# Redesigning a nanobody against a four-helix bundle protein

The surface this nanobody covers has two neighbouring parts. One is the face of a helix, where leucine, alanine and serines lead up to an arginine and a phenylalanine. The other is the stretch near the end of the chain, where a second phenylalanine sits among polar and charged residues. Both belong to the target, a four-helix bundle protein from the Patescibacteria group.

Target sequence: MTPEKWQSYPREKQILNIASEFSRTKFWLLKGEERQALNCLDRIFELLDLTINDPNWRKKGLREMLRLREVLSQFYIENKKDLNQFLKIFKILLLFNKFTSSVEI

Starting nanobody: QVQLQESGGGLVQAGGSLRLSCAASGYISQFIMEGWYRQAPGKEREFVAAITIKDGTQYADSVKGRFTISRDNAKNTVYLQMNSLKPEDTAVYYCAALSFKGLDFELYWGQGTQVTVSS

Predicted complex (target, then binder):
């Protein structure tokens, strides 16, 4: 994914692409497949970094996106991957706009 | 392939009403969210209204109390009833729908319908 292609997406599409990787991470955590879950988290960090570097977020939402990345990084390095903790982080992502805020995970 | 087609746009005087429709075609398992966005010239596209699979609704503050979203599952159609229209409501209105495809969120957009509110 190039920065130019990512920045061509509206913010809701960016959120939903990231949410799809969260959904995949949830799937692997439920199966106890930590290596696969970590691979999905690596993709999430790539997309979060593209989002953080998108000027469209600079005026609104950048601080919250940086905090989300920080919280997810802490989850990434923990020895025990608690599914309930992961789902709380996933909900924070979905709260970034009104269209996604009512999605049930 | 899923396609969304809006209809019901047009020219209306301030204080008037319009009803937009968004018909879905193609194979569809089920949408988890459906809604409307709008974009005026030179402005960012903005959220207008959404309805969930469980009929929960959300509205932008600028339209709350004037617009009503609803769904007819038998027709695979979502409606936006727009009352007390203002010139500020002038925009292209886009239907949006969200589904799961496996583990992925899939977001679909319509082509847009013009709503013009004259004073």
């Amino acid at each position: 994914m190039t920065p130019e292609k990512w920045q061509s997406y509206p913010r809701e599409k960016q959120i939903l692409n990231i949410a799809s990787e969260f959904s995949r991470t949830k799937f692997w955590l439920l199966k106890g497949e930590e290596r696969q879950a970590l691979n999905c988290l690596d993709r999430i960090f790539e997309l979060l970094d593209l989002t953080i570097n998108d000027p469209n977020w600079r005026k609104k939402g950048l601080r919250e996106m940086l905090r989300l990345r920080e919280v997810l990084s802490q989850f990434y390095i923990e020895n025990k991957k608690d599914l309930n903790q992961f789902l709380k982080i996933f909900k924070i992502l979905l709260l970034f706009n009104k269209f996604t805020s009512s999605v049930e995970i | 392939q899923v396609q969304l087609q809006e209809s019901g746009g047009g020219l209306v005087q301030a204080g008037g009403s319009l009803r937009l429709s968004c018909a879905a075609s193609g194979y569809i398992s089920q949408f988890i969210m459906e809604g409307w966005y709008r974009q005026a010239p030179g402005k960012e596209r903005e959220f207008v209204a959404a309805i969930t699979i469980k009929d929960g609704t959300q509205y932008a503050d600028s339209v709350k109390g004037r617009f009503t979203i609803s769904r007819d599952n038998a027709k695979n159609t979502v409606y936006l009833q727009m009352n007390s229209l203002k010139p500020e409501d002038t925009a292209v209105y886009y239907c949006a729908a969200l589904s799961f495809k496996g583990l992925d969120f899939e977001l679909y957009w319509g082509q847009g319908t013009q709503v013009t509110v004259s004073s």

Residues are numbered sequentially along each chain, with no antibody numbering scheme. At the start, the nanobody's third binding loop, CDR3, lies along the target helix from Leu16 to Phe27. Residues from CDR1, CDR2, CDR3 and the framework surround the target's Phe99, while charged side chains pair with its Glu12, Arg24, Lys98 and Glu104.

Each round makes one change to the parent, meaning the best design so far. All structures and outcomes here are model predictions, and none has been tested in the lab.

Round 1. With Leu103 to His in CDR3, binding to the target probably improves a great deal. The leucine rests against the target's Arg24 and Phe27 and hydrogen bonds to Ser23 through its backbone. Histidine keeps both of those packing partners, hydrogen bonds to Ser23 and now packs against it too, although the binder's Asp104 loses its contact with the target's Ser20. A flat ring with polar nitrogens plausibly suits this partly aromatic, partly polar patch better than pure hydrocarbon. This design becomes the parent.

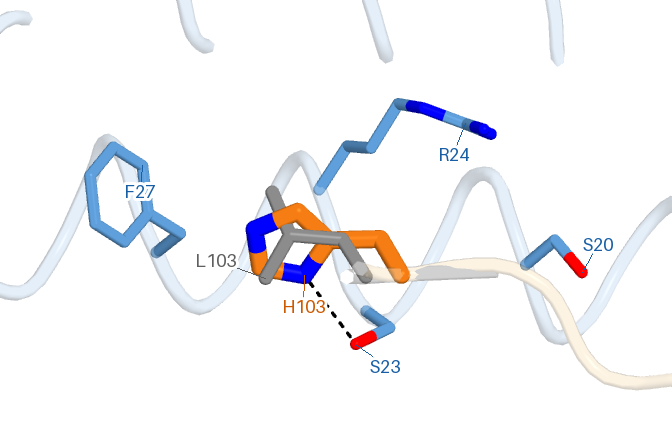
Leu103 to His beside target Ser20, Ser23, Arg24 and Phe27, with the old side chain in gray, the new one in orange and target residues in blue. Here and below, any dashes link polar atoms that lie close in one sampled model; some don't hold up in repeat predictions, and the text doesn't count them.

Round 2. Next comes Phe105 to Ile, also in CDR3, and the binder is predicted to fall far short of the parent. The phenylalanine lies against the target's Leu16, Ala19, Ser20, Phe90 and Val103, with a backbone hydrogen bond to Ser20. With isoleucine, no reliable bound arrangement emerges. A shorter, branched side chain may be unable to span the same surface, and Phe105 stays.

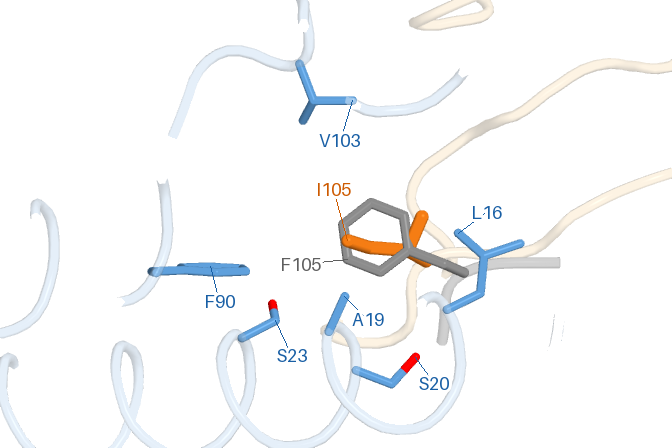
Phe105 to Ile, with target Leu16, Ala19, Ser20, Phe90 and Val103.

Round 3. In the Gly35 to Leu mutant, predicted binding is sharply diminished. This CDR1 glycine only grazes the target's Phe99, and the leucine version cannot be placed on the target with any certainty. One reading is that the absence of a side chain leaves room that the target's ring needs. The change is dropped.

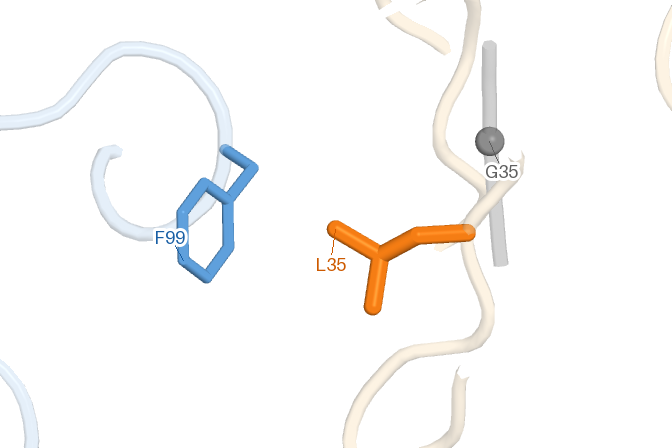
Gly35 to Leu next to target Phe99.

Round 4. For the Gly35 to His variant, binding probably deteriorates badly. Histidine does pack against the target's Phe99, and the binder's Trp109 joins in, but its Met33, Phe47 and Ala50 all lose their hold on that ring. The new contacts seem to come at the expense of the existing pocket, so the parent keeps its glycine.

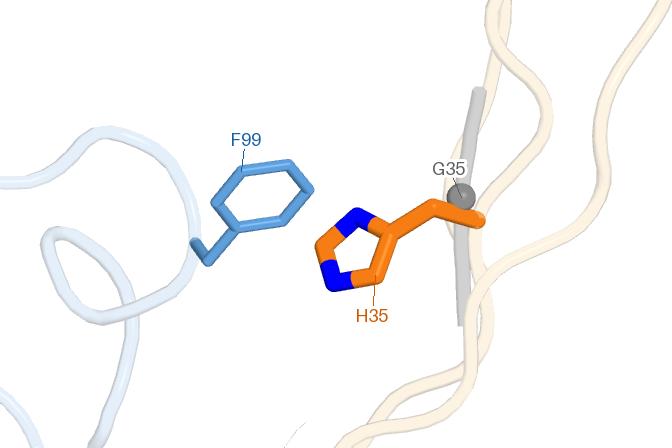
Gly35 to His next to target Phe99.

Round 5. With Gln58 to Phe in CDR2, the binder is expected to underperform the parent. Glutamine hydrogen bonds to the target's Ser102, whereas phenylalanine can only lean against it. Taking a polar partner away from the serine is the likely cost, and Gln58 is retained.

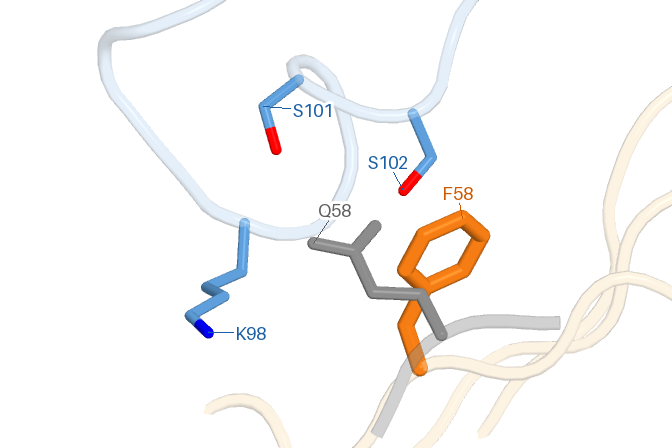
Gln58 to Phe, with target Lys98, Ser101 and Ser102.

Round 6. Changing Glu34 to Thr in CDR1 leaves modelled binding essentially preserved. Both residues make only glancing contact with the target's Phe99, which may be why a shorter, uncharged side chain makes so little difference. The parent stays as it is.

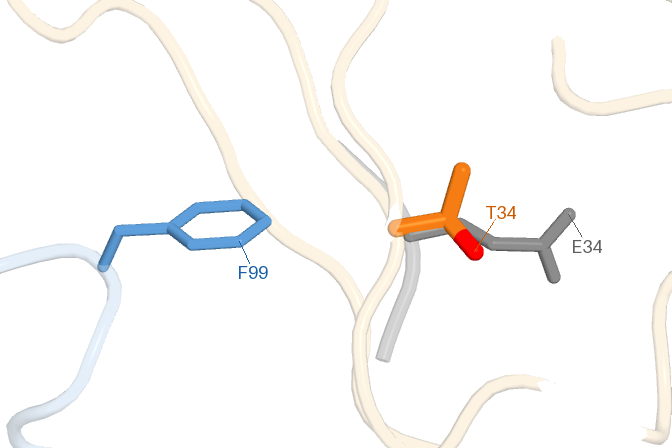
Glu34 to Thr near target Phe99.

Round 7. For Thr52 to Val in CDR2, binding probably becomes much weaker. Threonine just brushes the target's Ser102, yet the valine variant yields no dependable complex. The two side chains have nearly the same shape, so the lost hydroxyl may help organize the loop, but the target contacts do not explain the result. Thr52 stays.

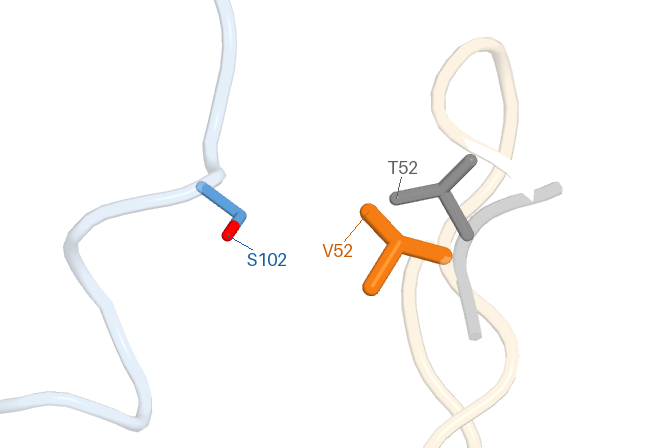
Thr52 to Val near target Ser102.

Round 8. Given Gly35 to Asp, the binder is predicted to do far worse than the parent. The glycine's light contact with the target's Phe99 gives way to a complex too uncertain to interpret. Aspartate would add both bulk and a charge beside a hydrophobic ring, and either could be costly. The change is discarded.

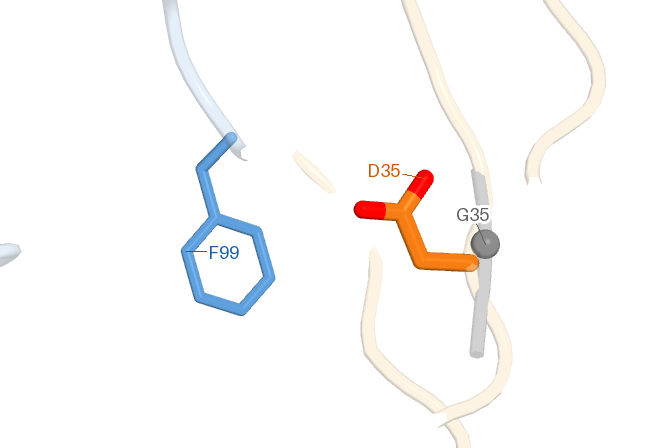
Gly35 to Asp next to target Phe99.

Round 9. In the CDR3 mutant Asp104 to Val, computed binding is enhanced. The aspartate's salt bridge to the target's Arg24 disappears, and valine only skims Ser20. Elsewhere, the binder's Ile32 gains packing against the target's Val103, and the binder's Gln58 gains a hydrogen bond to the target's Ser101. Since valine touches so little, the benefit may come from a small shift in how the nanobody sits. The new parent carries both His103 and Val104.

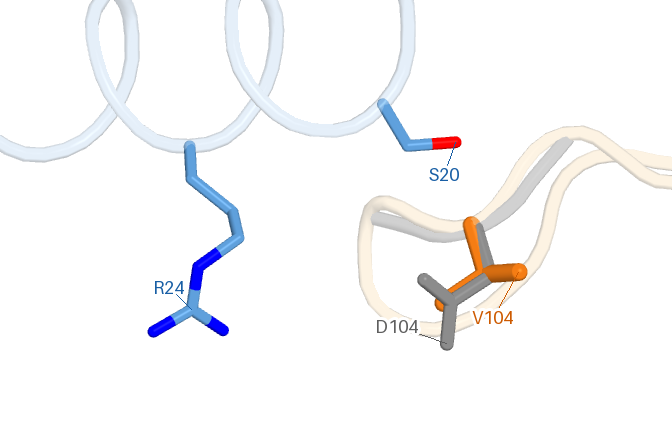
Asp104 to Val, with target Ser20 and Arg24.

Round 10. With Lys54 to Arg in CDR2, binding probably persists unchanged. Lysine packs against the target's Glu104 and forms a salt bridge with it. Arginine gives up the packing but keeps the bridge, suggesting that either positive residue serves here. Lys54 remains in the parent.

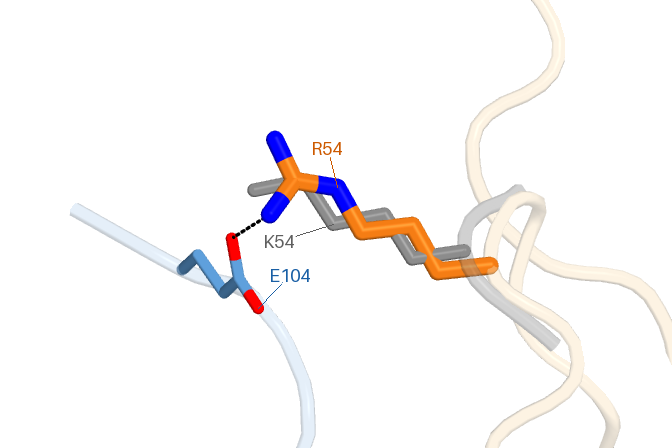
Lys54 to Arg beside target Glu104.

Round 11. Gly35 to Leu returns on the current parent, and the binder is predicted to underperform it. This time leucine can be seen packing against the target's Phe99, but the binder's Ala50 and Leu107 lose contact with that ring. The binder's Tyr37 also loses a hydrogen bond to the target's Asn97, and the binder's Lys64 ends up near the target's like-charged Lys98. Filling this space appears to unsettle its surroundings, and the change is dropped.

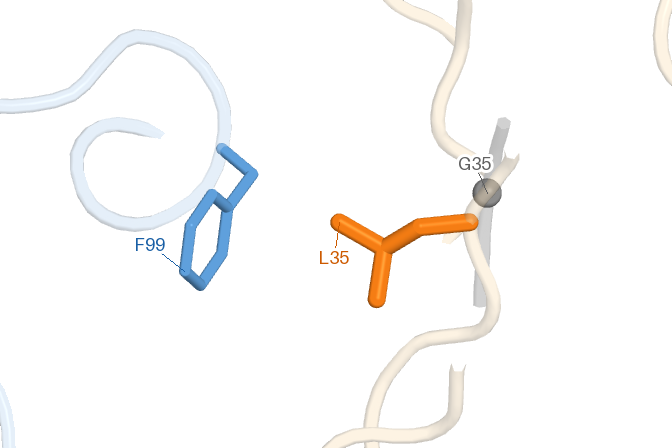
Gly35 to Leu, shown with target Phe99.

Round 12. In the Gly35 to Tyr mutant, predicted binding is greatly reduced. Tyrosine packs against the target's Phe99 and hydrogen bonds to its backbone, and the binder's Trp109 reaches the ring as well. Meanwhile the binder's Met33, Tyr37 and Phe47 lose contacts with the target's Phe99, Asn97 and Lys98, respectively. A side chain can look well placed on its own while apparently costing its neighbours more than it adds. Glycine stays.

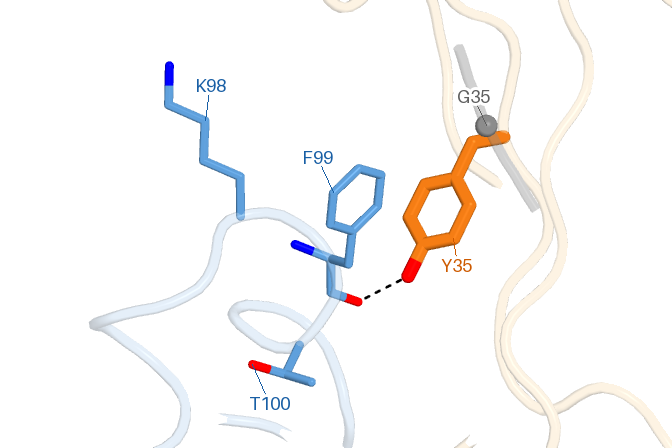
Gly35 to Tyr, with target Lys98, Phe99 and Thr100.

Round 13. For the Gly56 to Lys variant, binding probably stays about the same. This CDR2 glycine has no consistent contact with the target, and lysine only just reaches the target's Glu104. Opposite charges that meet so loosely are likely screened by water, and the change is not carried forward.

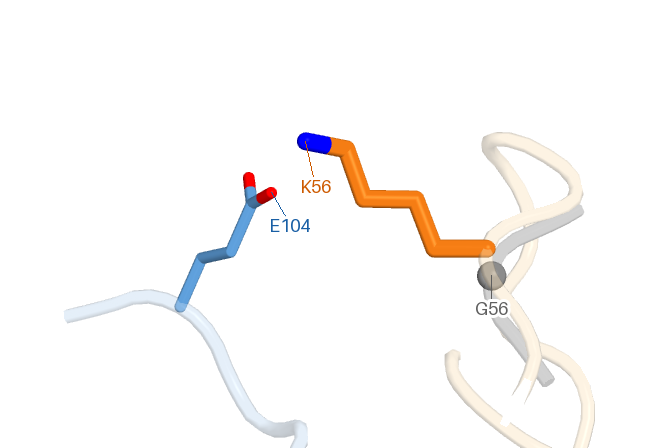
Gly56 to Lys near target Glu104.

Round 14. With Val104 to Glu, the binder is expected to perform like the parent. In place of valine's slight contact with the target's Ser20, glutamate packs against Arg24 and restores the salt bridge. Negative charge alone therefore seems not to have been aspartate's drawback. Its short side chain may simply fit this loop less comfortably, though the contacts do not settle the question. Val104 is kept.

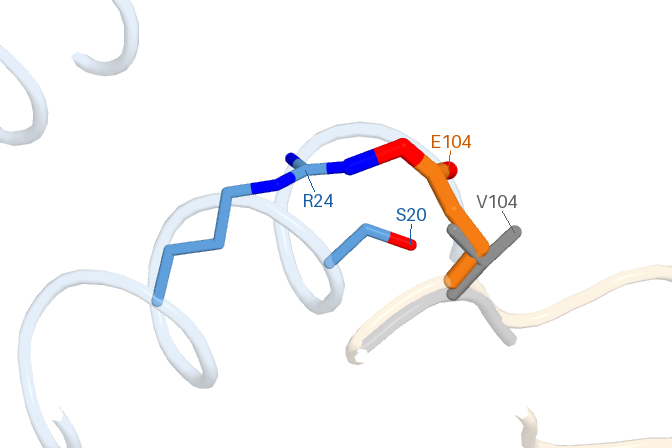
Val104 to Glu, with target Ser20 and Arg24.

Round 15. Phe105 to Ile is repeated, now with Val104 next door, and modelled binding is again severely diminished. In the parent, the ring covers the target's Leu16, Ala19, Ser20 and Val103, while the isoleucine variant has no trustworthy placement. Seeing this in both backgrounds suggests that the cause lies at position 105 itself. The parent is unchanged.

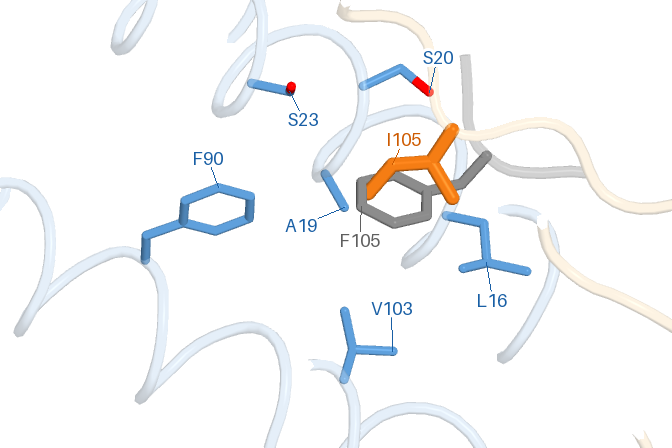
Phe105 to Ile among target Leu16, Ala19, Ser20, Ser23, Phe90 and Val103.

Round 16. For Asp55 to Gly in CDR2, binding probably holds steady. Neither residue makes lasting contact with the target, and the loop seems to tolerate the lost charge and added flexibility. Asp55 stays.

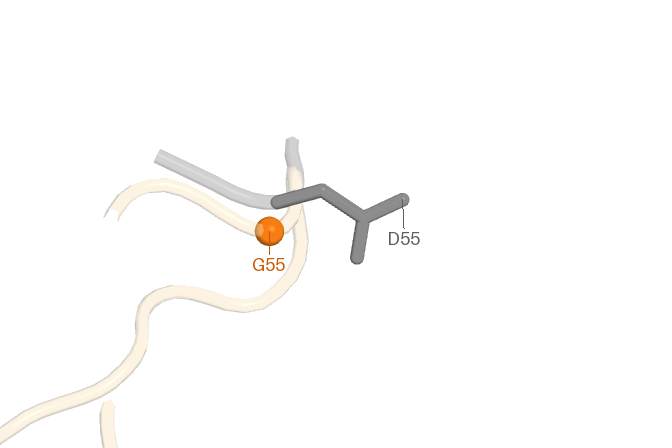
Asp55 to Gly, with no target residue close enough to draw.

Round 17. Carrying Phe105 to Met, the binder is predicted to trail the parent by a wide margin. Methionine keeps the packing against the target's Leu16 and Ala19 and the backbone hydrogen bond to Ser20, and it reaches Leu94. However, it no longer packs against Ser20 or Val103, and the binder's Gln58 loses its hydrogen bond to the target's Ser101. A flexible chain seems a poor substitute for a broad, rigid ring, and the change is rejected.

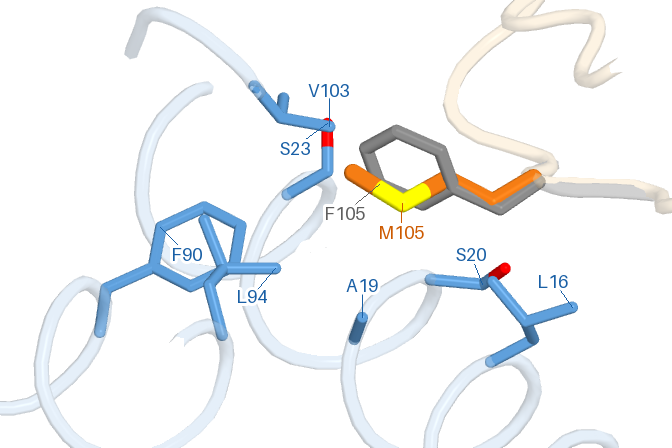
Phe105 to Met, with target Leu16, Ala19, Ser20, Leu94 and Val103.

Round 18. In the Phe105 to Val mutant, computed binding drops steeply. No credible complex emerges, so there are no new contacts to compare. Valine is probably too small to link the target's Leu16 and Ala19 with its Val103 as the ring does, and Phe105 is kept.

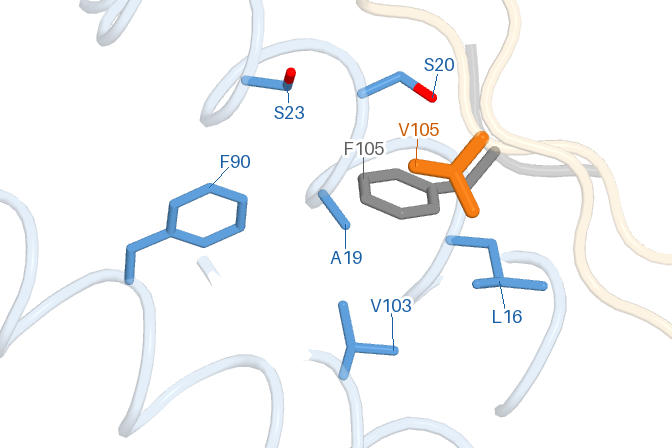
Phe105 to Val, with target Leu16, Ala19, Ser20, Phe90 and Val103.

The best design overall is the one from round 9, which combines Leu103 to His with Asp104 to Val. It is predicted to bind far better than the starting nanobody, and its interface is modelled with confidence.

Final nanobody: QVQLQESGGGLVQAGGSLRLSCAASGYISQFIMEGWYRQAPGKEREFVAAITIKDGTQYADSVKGRFTISRDNAKNTVYLQMNSLKPEDTAVYYCAALSFKGHVFELYWGQGTQVTVSS

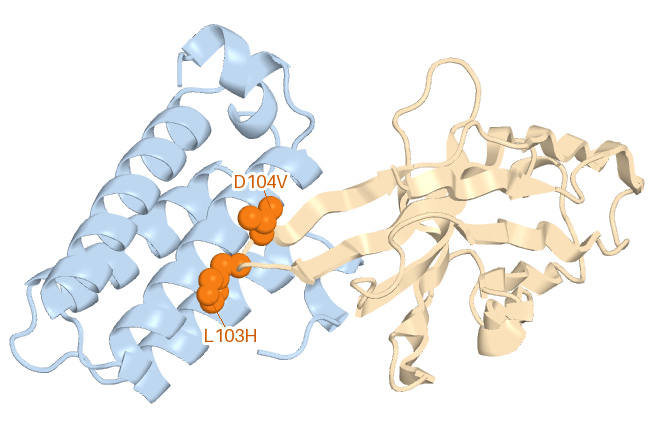
The whole final complex, with the target in pale blue, the binder in pale orange and the changed side chains, His103 and Val104, as orange spheres.

So what does this target want from a binder? Along its helix, the predictions favor two rings from CDR3. The binder's Phe105 spans the target's Leu16, Ala19, Ser20 and Val103, and being hydrophobic appears insufficient there, since isoleucine, methionine and valine all fare far worse. At binder position 103, histidine is strongly favored over leucine against the target's Ser23, Arg24 and Phe27. At position 104, valine is favored over aspartate and glutamate does about as well as valine, so the salt bridge to the target's Arg24 looks optional.

Around the target's Phe99, the predictions favor a hydrophobic pocket with room left in it. The binder's Met33, Tyr37, Phe47, Ala50, Ala96, Leu98 and Leu107 form the lining, and position 35 is best left as glycine. Leucine, histidine, aspartate and tyrosine there all weaken predicted binding, even when they make contacts of their own.

At the polar rim, the predictions favor keeping the binder's Gln58 as a hydrogen bonding partner for the target's Ser101 and Ser102, and keeping the binder's Thr52 despite its slight contact. The hydrophobic replacements tried at those two positions are ones to avoid. Either lysine or arginine at binder position 54 can pair with the target's Glu104, while the changes tried at binder positions 34, 55 and 56 make little predicted difference.